Nanobody mutations against an anti-sigma factor antagonist

The starting design is a nanobody modelled against an anti-sigma factor antagonist, with its CDR3 lying along a target loop and the neighbouring helix. Every structure and binding effect here comes from computation, not experiment.

Target sequence: MTEMKDFPEVNGWTVVPLSGDLDDFAATEVRRLLHFLVDGGAVRLVVDLAAVGFIDSTGLNVLLGAARRARDGNGALRLAGAGPRVRDLIDLTGVAALLPLYPDTAAACV

Starting nanobody: QVQLVESGGGLVQAEGSLRLSCLVSGDYLSRAKAGWYRQAPGKQREFVARINKYGDTEYADSVRGRFTISKDNSKKTLYLQMGSLQPEDTAVYYCRLDFVLAYWGQGTQVTVSS

A model of the two together, with the target as the first chain:
Amino acid sequence: MTEMKDFPEVNGWTVVPLSGDLDDFAATEVRRLLHFLVDGGAVRLVVDLAAVGFIDSTGLNVLLGAARRARDGNGALRLAGAGPRVRDLIDLTGVAALLPLYPDTAAACV
Amino acid sequence: QVQLVESGGGLVQAEGSLRLSCLVSGDYLSRAKAGWYRQAPGKQREFVARINKYGDTEYADSVRGRFTISKDNSKKTLYLQMGSLQPEDTAVYYCRLDFVLAYWGQGTQVTVSS
Repeated sequence: MTEMKDFPEVNGWTVVPLSGDLDDFAATEVRRLLHFLVDGGAVRLVVDLAAVGFIDSTGLNVLLGAARRARDGNGALRLAGAGPRVRDLIDLTGVAALLPLYPDTAAACV
Repeated sequence: QVQLVESGGGLVQAEGSLRLSCLVSGDYLSRAKAGWYRQAPGKQREFVARINKYGDTEYADSVRGRFTISKDNSKKTLYLQMGSLQPEDTAVYYCRLDFVLAYWGQGTQVTVSS
């Protein structure tokens, strides 16, 4: 995952369409990808969760860490398209202020 | 860099069988959700079957009971055993891997003659 990926940019937001479960099997690779983008200057990120069916605490921590890193770079990380299970997790854990959730990428890129 | 290479497509008569294979680079198959989709001419790509990293499977209603998805992590290969094939199963079949990002193979043509 060290090669440049060509992610769409919409209104200054880089849209990252994650796929699969965001768990400890994927966590290292997701962290590496998001940090690579932020460190390379893409500090305004929209993580599209439409194809992510499950997130555990490890996955959530990766998103929180990337959001902090983007904020330190004067940017932000927004979440888009989360299904009911993922939306419920974010609500129950109380992290919505740190990981703002939008219904879709179009809404997240305004 | 994830690479997916499908094989096993071809021409088969109705009620026949085929086995599709998808070779997955690296160790991604053991850590990923993987599956098969198909696209018939003039139609949108549709879900066929998927298997998660724990071996749990899911099938589209149109293929349940006729198709079996499986994998062999040591051979880095995803399989689709297709039985009782009908002309409606004619399509390009795509291997898909979901690990961090979504990855697709090039597709393999399956043609079922009546």

Numbering is sequential along each chain, not by an antibody scheme. In the binder's CDR3, Arg96, Asp98 and the backbone of Val100 hydrogen-bond to target Ser19. Phe99 rests against target Phe25, Ala26 and Glu29, Val100 against Glu29 and Val30, and Leu101 against Phe7. Binder Lys53 (CDR2) forms salt bridges with target Asp21 and Asp23, and both it and Arg31 (CDR1) lean on target Phe25. Each trial mutates the working design, the best so far, and is compared with it.

Trial 1. Changing binder Tyr54 to Lys in CDR2 is predicted to make the nanobody stick much less tightly. The tyrosine only grazes target Phe25, yet the variant has no reliable pose. So light a contact does not explain the loss, though the ring may help shape CDR2. Tyr54 stays.

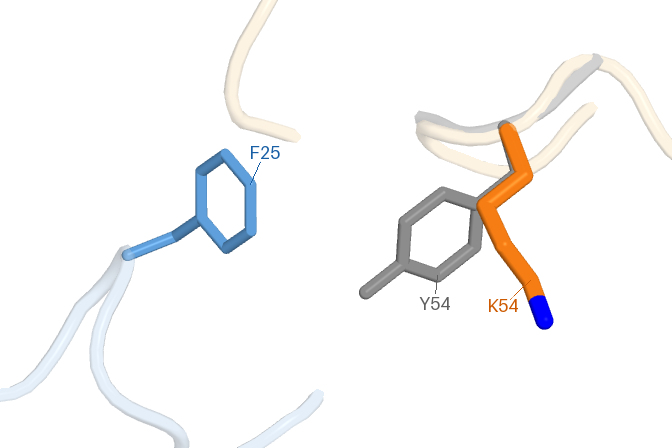
Tyr54 to Lys near target Phe25, laid onto the earlier pose, with the old side chain gray, the new one orange and target residues blue. Each close-up shows one of several predicted models, with close polar atoms joined by dashes; the description keeps to bonds found in a majority of the models.

Trial 2. Binder Tyr54 to Met with Phe99 to Ile produces far looser predicted binding than the working design. Phe99 spreads its flat ring across target Phe25, Ala26 and Glu29, which a short, branched isoleucine may struggle to cover. The variant cannot be placed with confidence and either mutation could be responsible, so both are dropped.

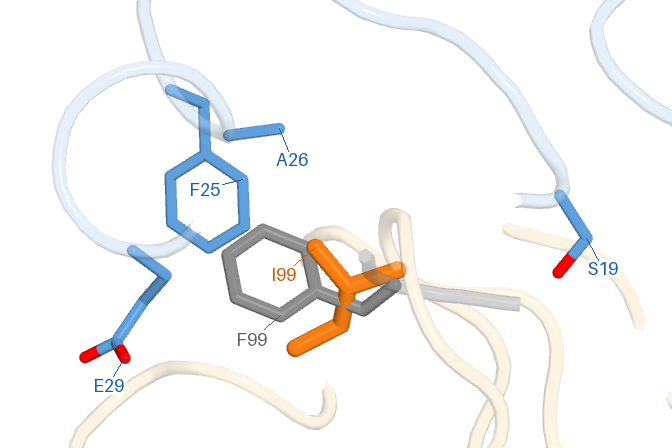
Phe99 to Ile, with target Ser19, Phe25, Ala26 and Glu29.

Trial 3. Binder Phe99 to Leu with Tyr103 to Phe, both in CDR3, counts as a large predicted setback. No dependable pose emerges. Tyr103 only brushes target Met1, so the lost ring at 99 is the likelier cause, although the pairing leaves that unproven. Neither is kept.

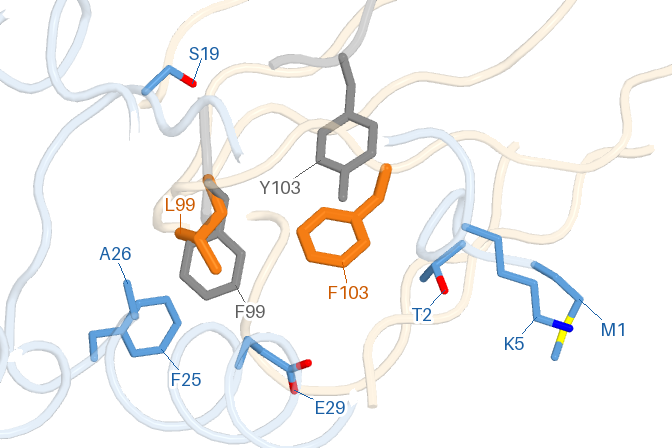
Phe99 to Leu and Tyr103 to Phe, with target Met1, Phe25, Ala26 and Glu29 among the residues drawn.

Trial 4. Swap binder Tyr54 to Lys and Ala102 to Ser, and the nanobody ends up a much weaker binder in the model. Ala102, in CDR3, sits at the fringe of target Ser19, and the variant's placement is uncertain. Lys54 does comparable harm alone, so this says little about the serine. Both are discarded.

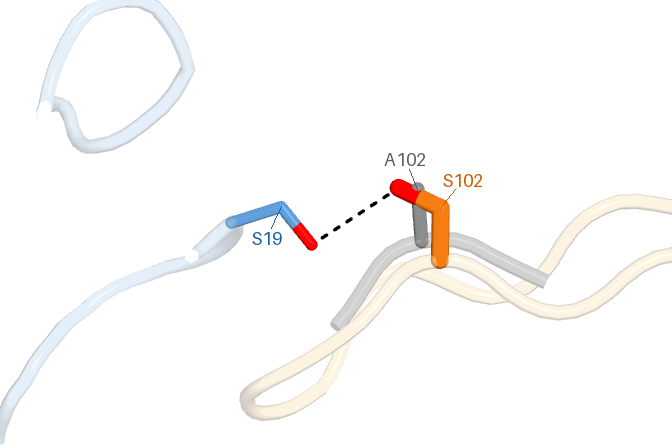
Ala102 to Ser, with target Ser19.

Trial 5. Binder Asp98 to Glu appears detrimental to predicted binding. Like the aspartate, the glutamate hydrogen-bonds to target Ser19 and sits against it, so the contacts do not show why. Its extra methylene may make the same bond harder to hold in a good geometry. Asp98 stays.

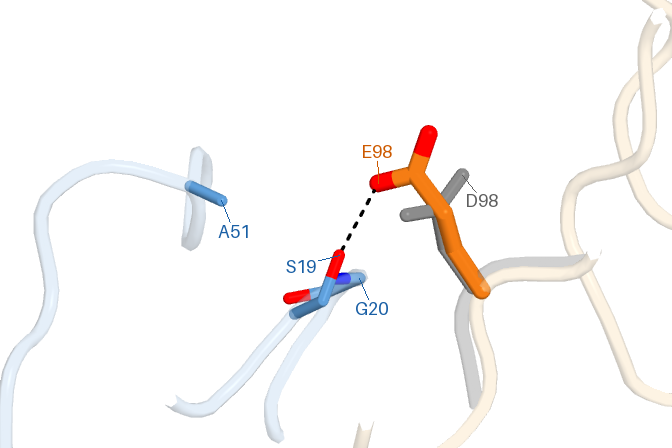
Asp98 to Glu, with target Ser19, Gly20 and Ala51.

Trial 6. The computed outcome for binder Ala102 to Trp is a large loss. The alanine hardly reaches target Ser19, and the tryptophan variant finds no convincing pose. A bulky indole may crowd the place where CDR3 meets the target loop. Ala102 is retained.

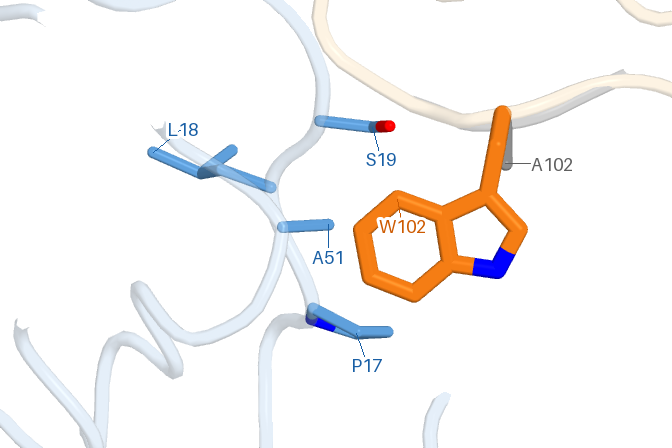
Ala102 to Trp, laid onto the earlier pose, with target Pro17, Leu18, Ser19 and Ala51.

Trial 7. Put simply, binder Arg31 to Lys with Tyr103 to Arg makes the nanobody stick more tightly in the prediction. Lys31 lies against target Phe25 as the arginine does, while Arg103 gives up the faint touch on Met1 and has no steady partner. Elsewhere, binder Leu101 gains contact with target Leu33, and binder Lys53 loses its Asp21 salt bridge and its contact with Phe25. A small shift toward hydrophobic packing on the helix may account for the gain, but neither mutation can be credited alone. Both enter the working design.

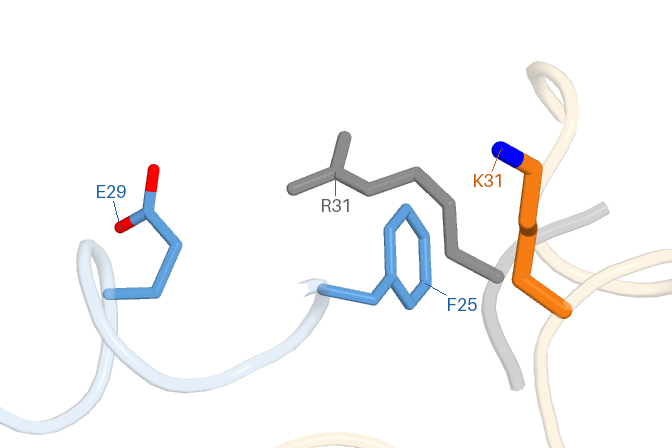
Arg31 to Lys, with target Phe25 and Glu29.

Trial 8. Binder Ala32 to Thr in CDR1 produces tighter modelled binding than the working design. The alanine has no lasting contact, whereas the threonine reaches target Phe25. Its slightly larger side chain probably helps bury that aromatic ring. Thr32 is carried forward.

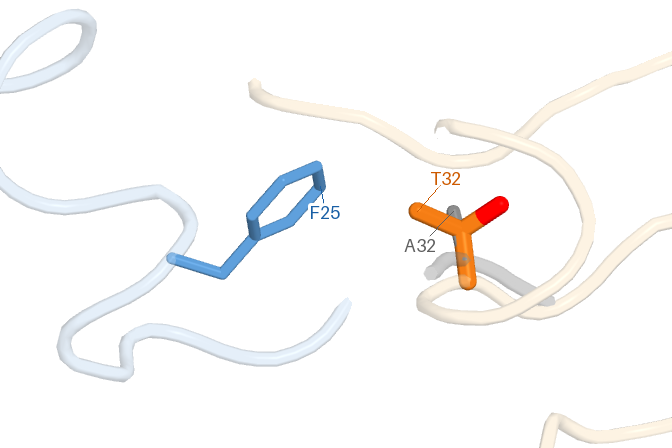
Ala32 to Thr, with target Phe25.

Trial 9. Binder Lys33 to Arg with Phe99 to Tyr counts as a predicted win. Lys33, in CDR1, has no steady partner, but the arginine hydrogen-bonds to the backbone of target Ala51. Tyr99 keeps an aromatic ring against target Phe25, Ala26 and Glu29 and adds a hydroxyl. Either change could supply the gain, and both join the working design.

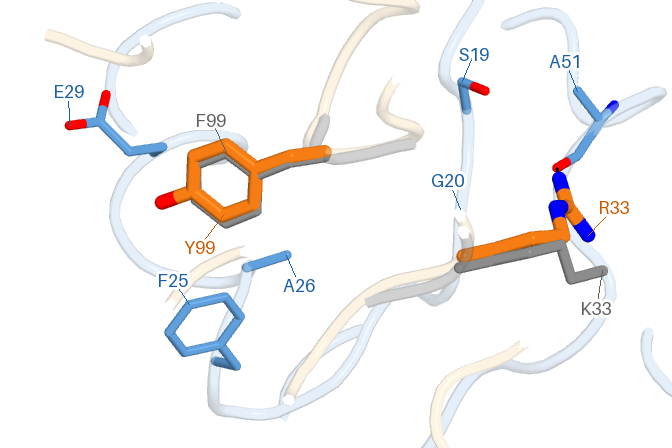
Lys33 to Arg and Phe99 to Tyr, with target residues including Phe25, Ala26, Glu29 and Ala51.

Trial 10. Swap binder Val100 to Lys and Leu101 to Ser, and the expected result is a far weaker binder. In the working design, Val100 nestles against target Glu29 and Val30, and Leu101 covers Phe7, Pro17 and Leu33. The variant has no trustworthy pose, plausibly because charged and polar side chains suit this largely hydrophobic surface poorly. Both are dropped.

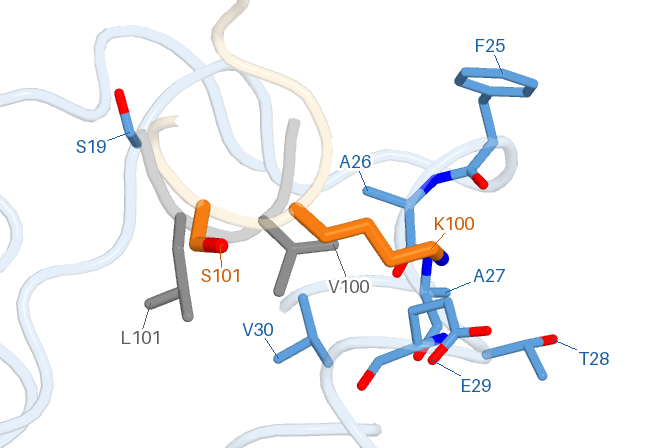
Val100 to Lys and Leu101 to Ser, laid onto the earlier pose, with target residues including Ser19, Glu29 and Val30.

Trial 11. Binder Arg96 to Val with Leu101 to Arg appears harmful to computed binding. Valine cannot replace the hydrogen bond from Arg96 to target Ser19. Arg101 still touches target Phe7 and adds a hydrogen bond to Thr2, but lets go of Pro17 and Leu33. The new bond apparently does not repay the combined losses, and neither mutation is kept.

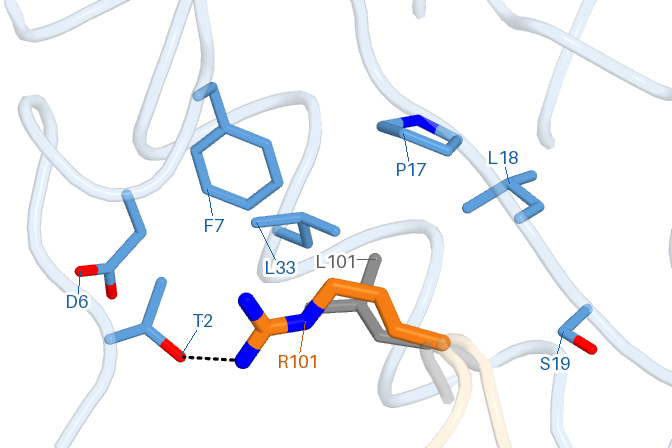
Leu101 to Arg, with target Thr2, Phe7, Pro17 and Leu33 among the residues drawn.

Trial 12. For binder Val100 to Ile, the predicted outcome is a large loss. The isoleucine keeps the backbone hydrogen bond with target Ser19 and the contacts with Glu29 and Val30, and also reaches Ala26. However, neighbouring binder Tyr99 comes off Glu29. The site seems too snug for even one more carbon, so an added contact need not mean a better fit. Val100 stays.

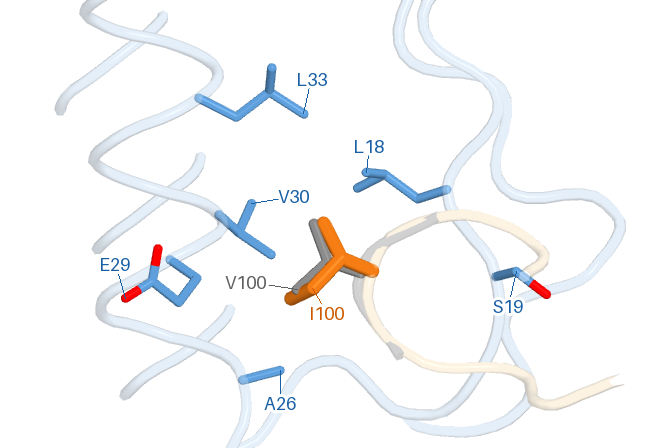
Val100 to Ile, with target residues including Ser19, Ala26, Glu29 and Val30.

Trial 13. Binder Asp27 to Ala in CDR1 makes the nanobody stick less tightly in the model. The aspartate only skims target Phe25, and the alanine has no steady contact. That difference hardly explains the result, and the aspartate may instead support the shape of CDR1. Asp27 remains.

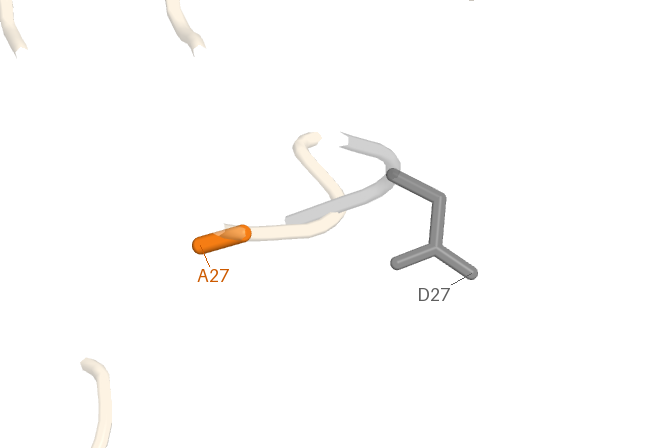
Asp27 to Ala, with the old binder laid onto the new pose and no target residue near enough to draw.

Trial 14. Binder Asp27 to Glu with Val100 to Pro gives much looser predicted binding than the working design. The variant cannot be reliably positioned. Proline has no backbone NH and restricts the chain, so it could upset the backbone pairing of residue 100 with target Ser19. Glu27, at the rim near target Phe25, may also contribute. Both are set aside.

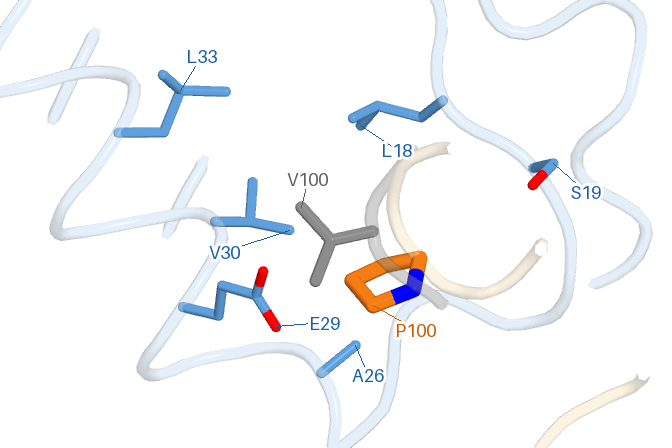
Val100 to Pro, with target residues including Ser19, Glu29 and Val30.

Trial 15. Binder Asp98 to Thr counts as a heavy predicted loss. The aspartate hydrogen-bonds to target Ser19, while the threonine variant settles into no clear pose. Threonine is polar but uncharged and branched. Together with the glutamate result, this suggests that both the carboxylate and its reach matter. Asp98 is retained.

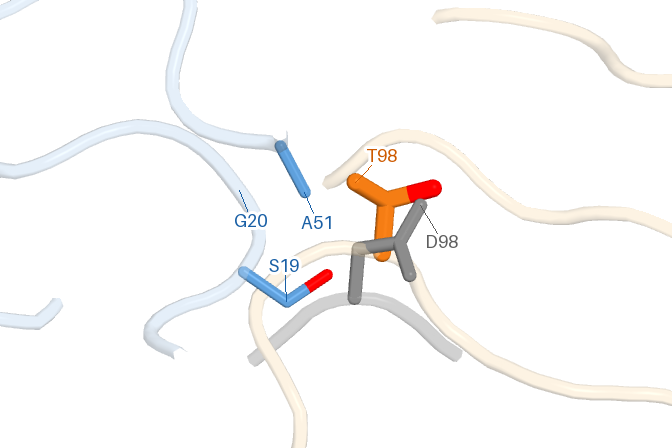
Asp98 to Thr, laid onto the earlier pose, with target Ser19, Gly20 and Ala51.

Trial 16. Swap binder Arg33 to Trp and the nanobody is expected to bind about as well as the working design. The hydrogen bond to target Ala51 gives way to a glancing contact with Asp21. Binder Lys53 also loses its salt bridge to Asp21, which it has regained since trial 7. Neither bond seems essential, although the contacts do not reveal what compensates. Arg33 stays.

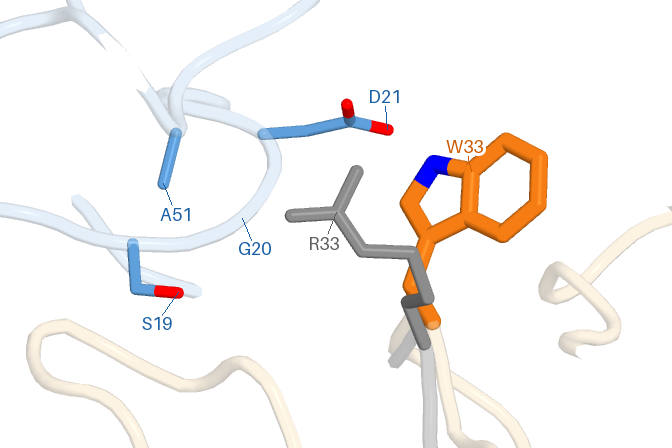
Arg33 to Trp, with target Ser19, Gly20, Asp21 and Ala51.

The best design overall is the one from trial 9, carrying Arg31 to Lys, Ala32 to Thr, Lys33 to Arg, Phe99 to Tyr and Tyr103 to Arg. Its interface is modelled with confidence, and it is predicted to bind far better than the start.

Final nanobody: QVQLVESGGGLVQAEGSLRLSCLVSGDYLSKTRAGWYRQAPGKQREFVARINKYGDTEYADSVRGRFTISKDNSKKTLYLQMGSLQPEDTAVYYCRLDYVLARWGQGTQVTVSS

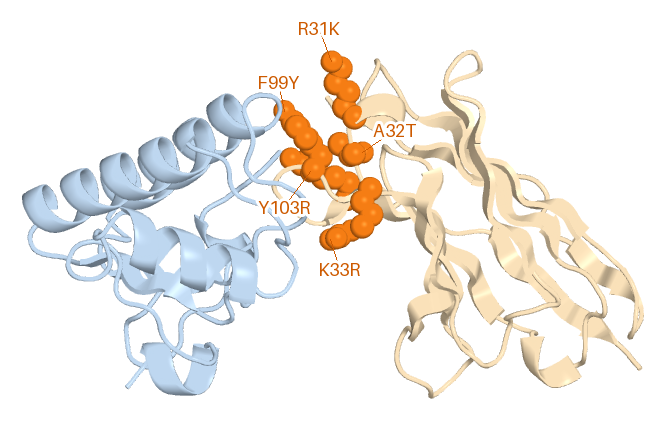
The whole final complex, with the target pale blue, the binder pale orange and the side chains that differ from the start as orange spheres.

Against this target, the predictions favor a closely fitted CDR3. Target Ser19 is the polar anchor, engaged by binder Arg96, the short carboxylate of Asp98 and the backbone of Val100. Along the helix, the preferred binder side chains are an aromatic at 99, a compact valine at 100 and a hydrophobic leucine at 101 covering target Phe7, Pro17 and Leu33. Target Phe25 is best surrounded, here by binder Tyr28, Lys31, Thr32 and Tyr99. Binder Lys53 complements target Asp21 and Asp23, though the Asp21 bridge seems dispensable, and position 33 accepts arginine or tryptophan.

The predictions disfavor lengthening or replacing binder Asp98, enlarging Val100 and putting a bulky residue at 102. Aliphatic residues at 99, lysine or proline at 100 and polar residues at 101 also fare badly, though only in paired mutations. Binder Tyr54 and Asp27 are best left in place, despite how little they touch the target.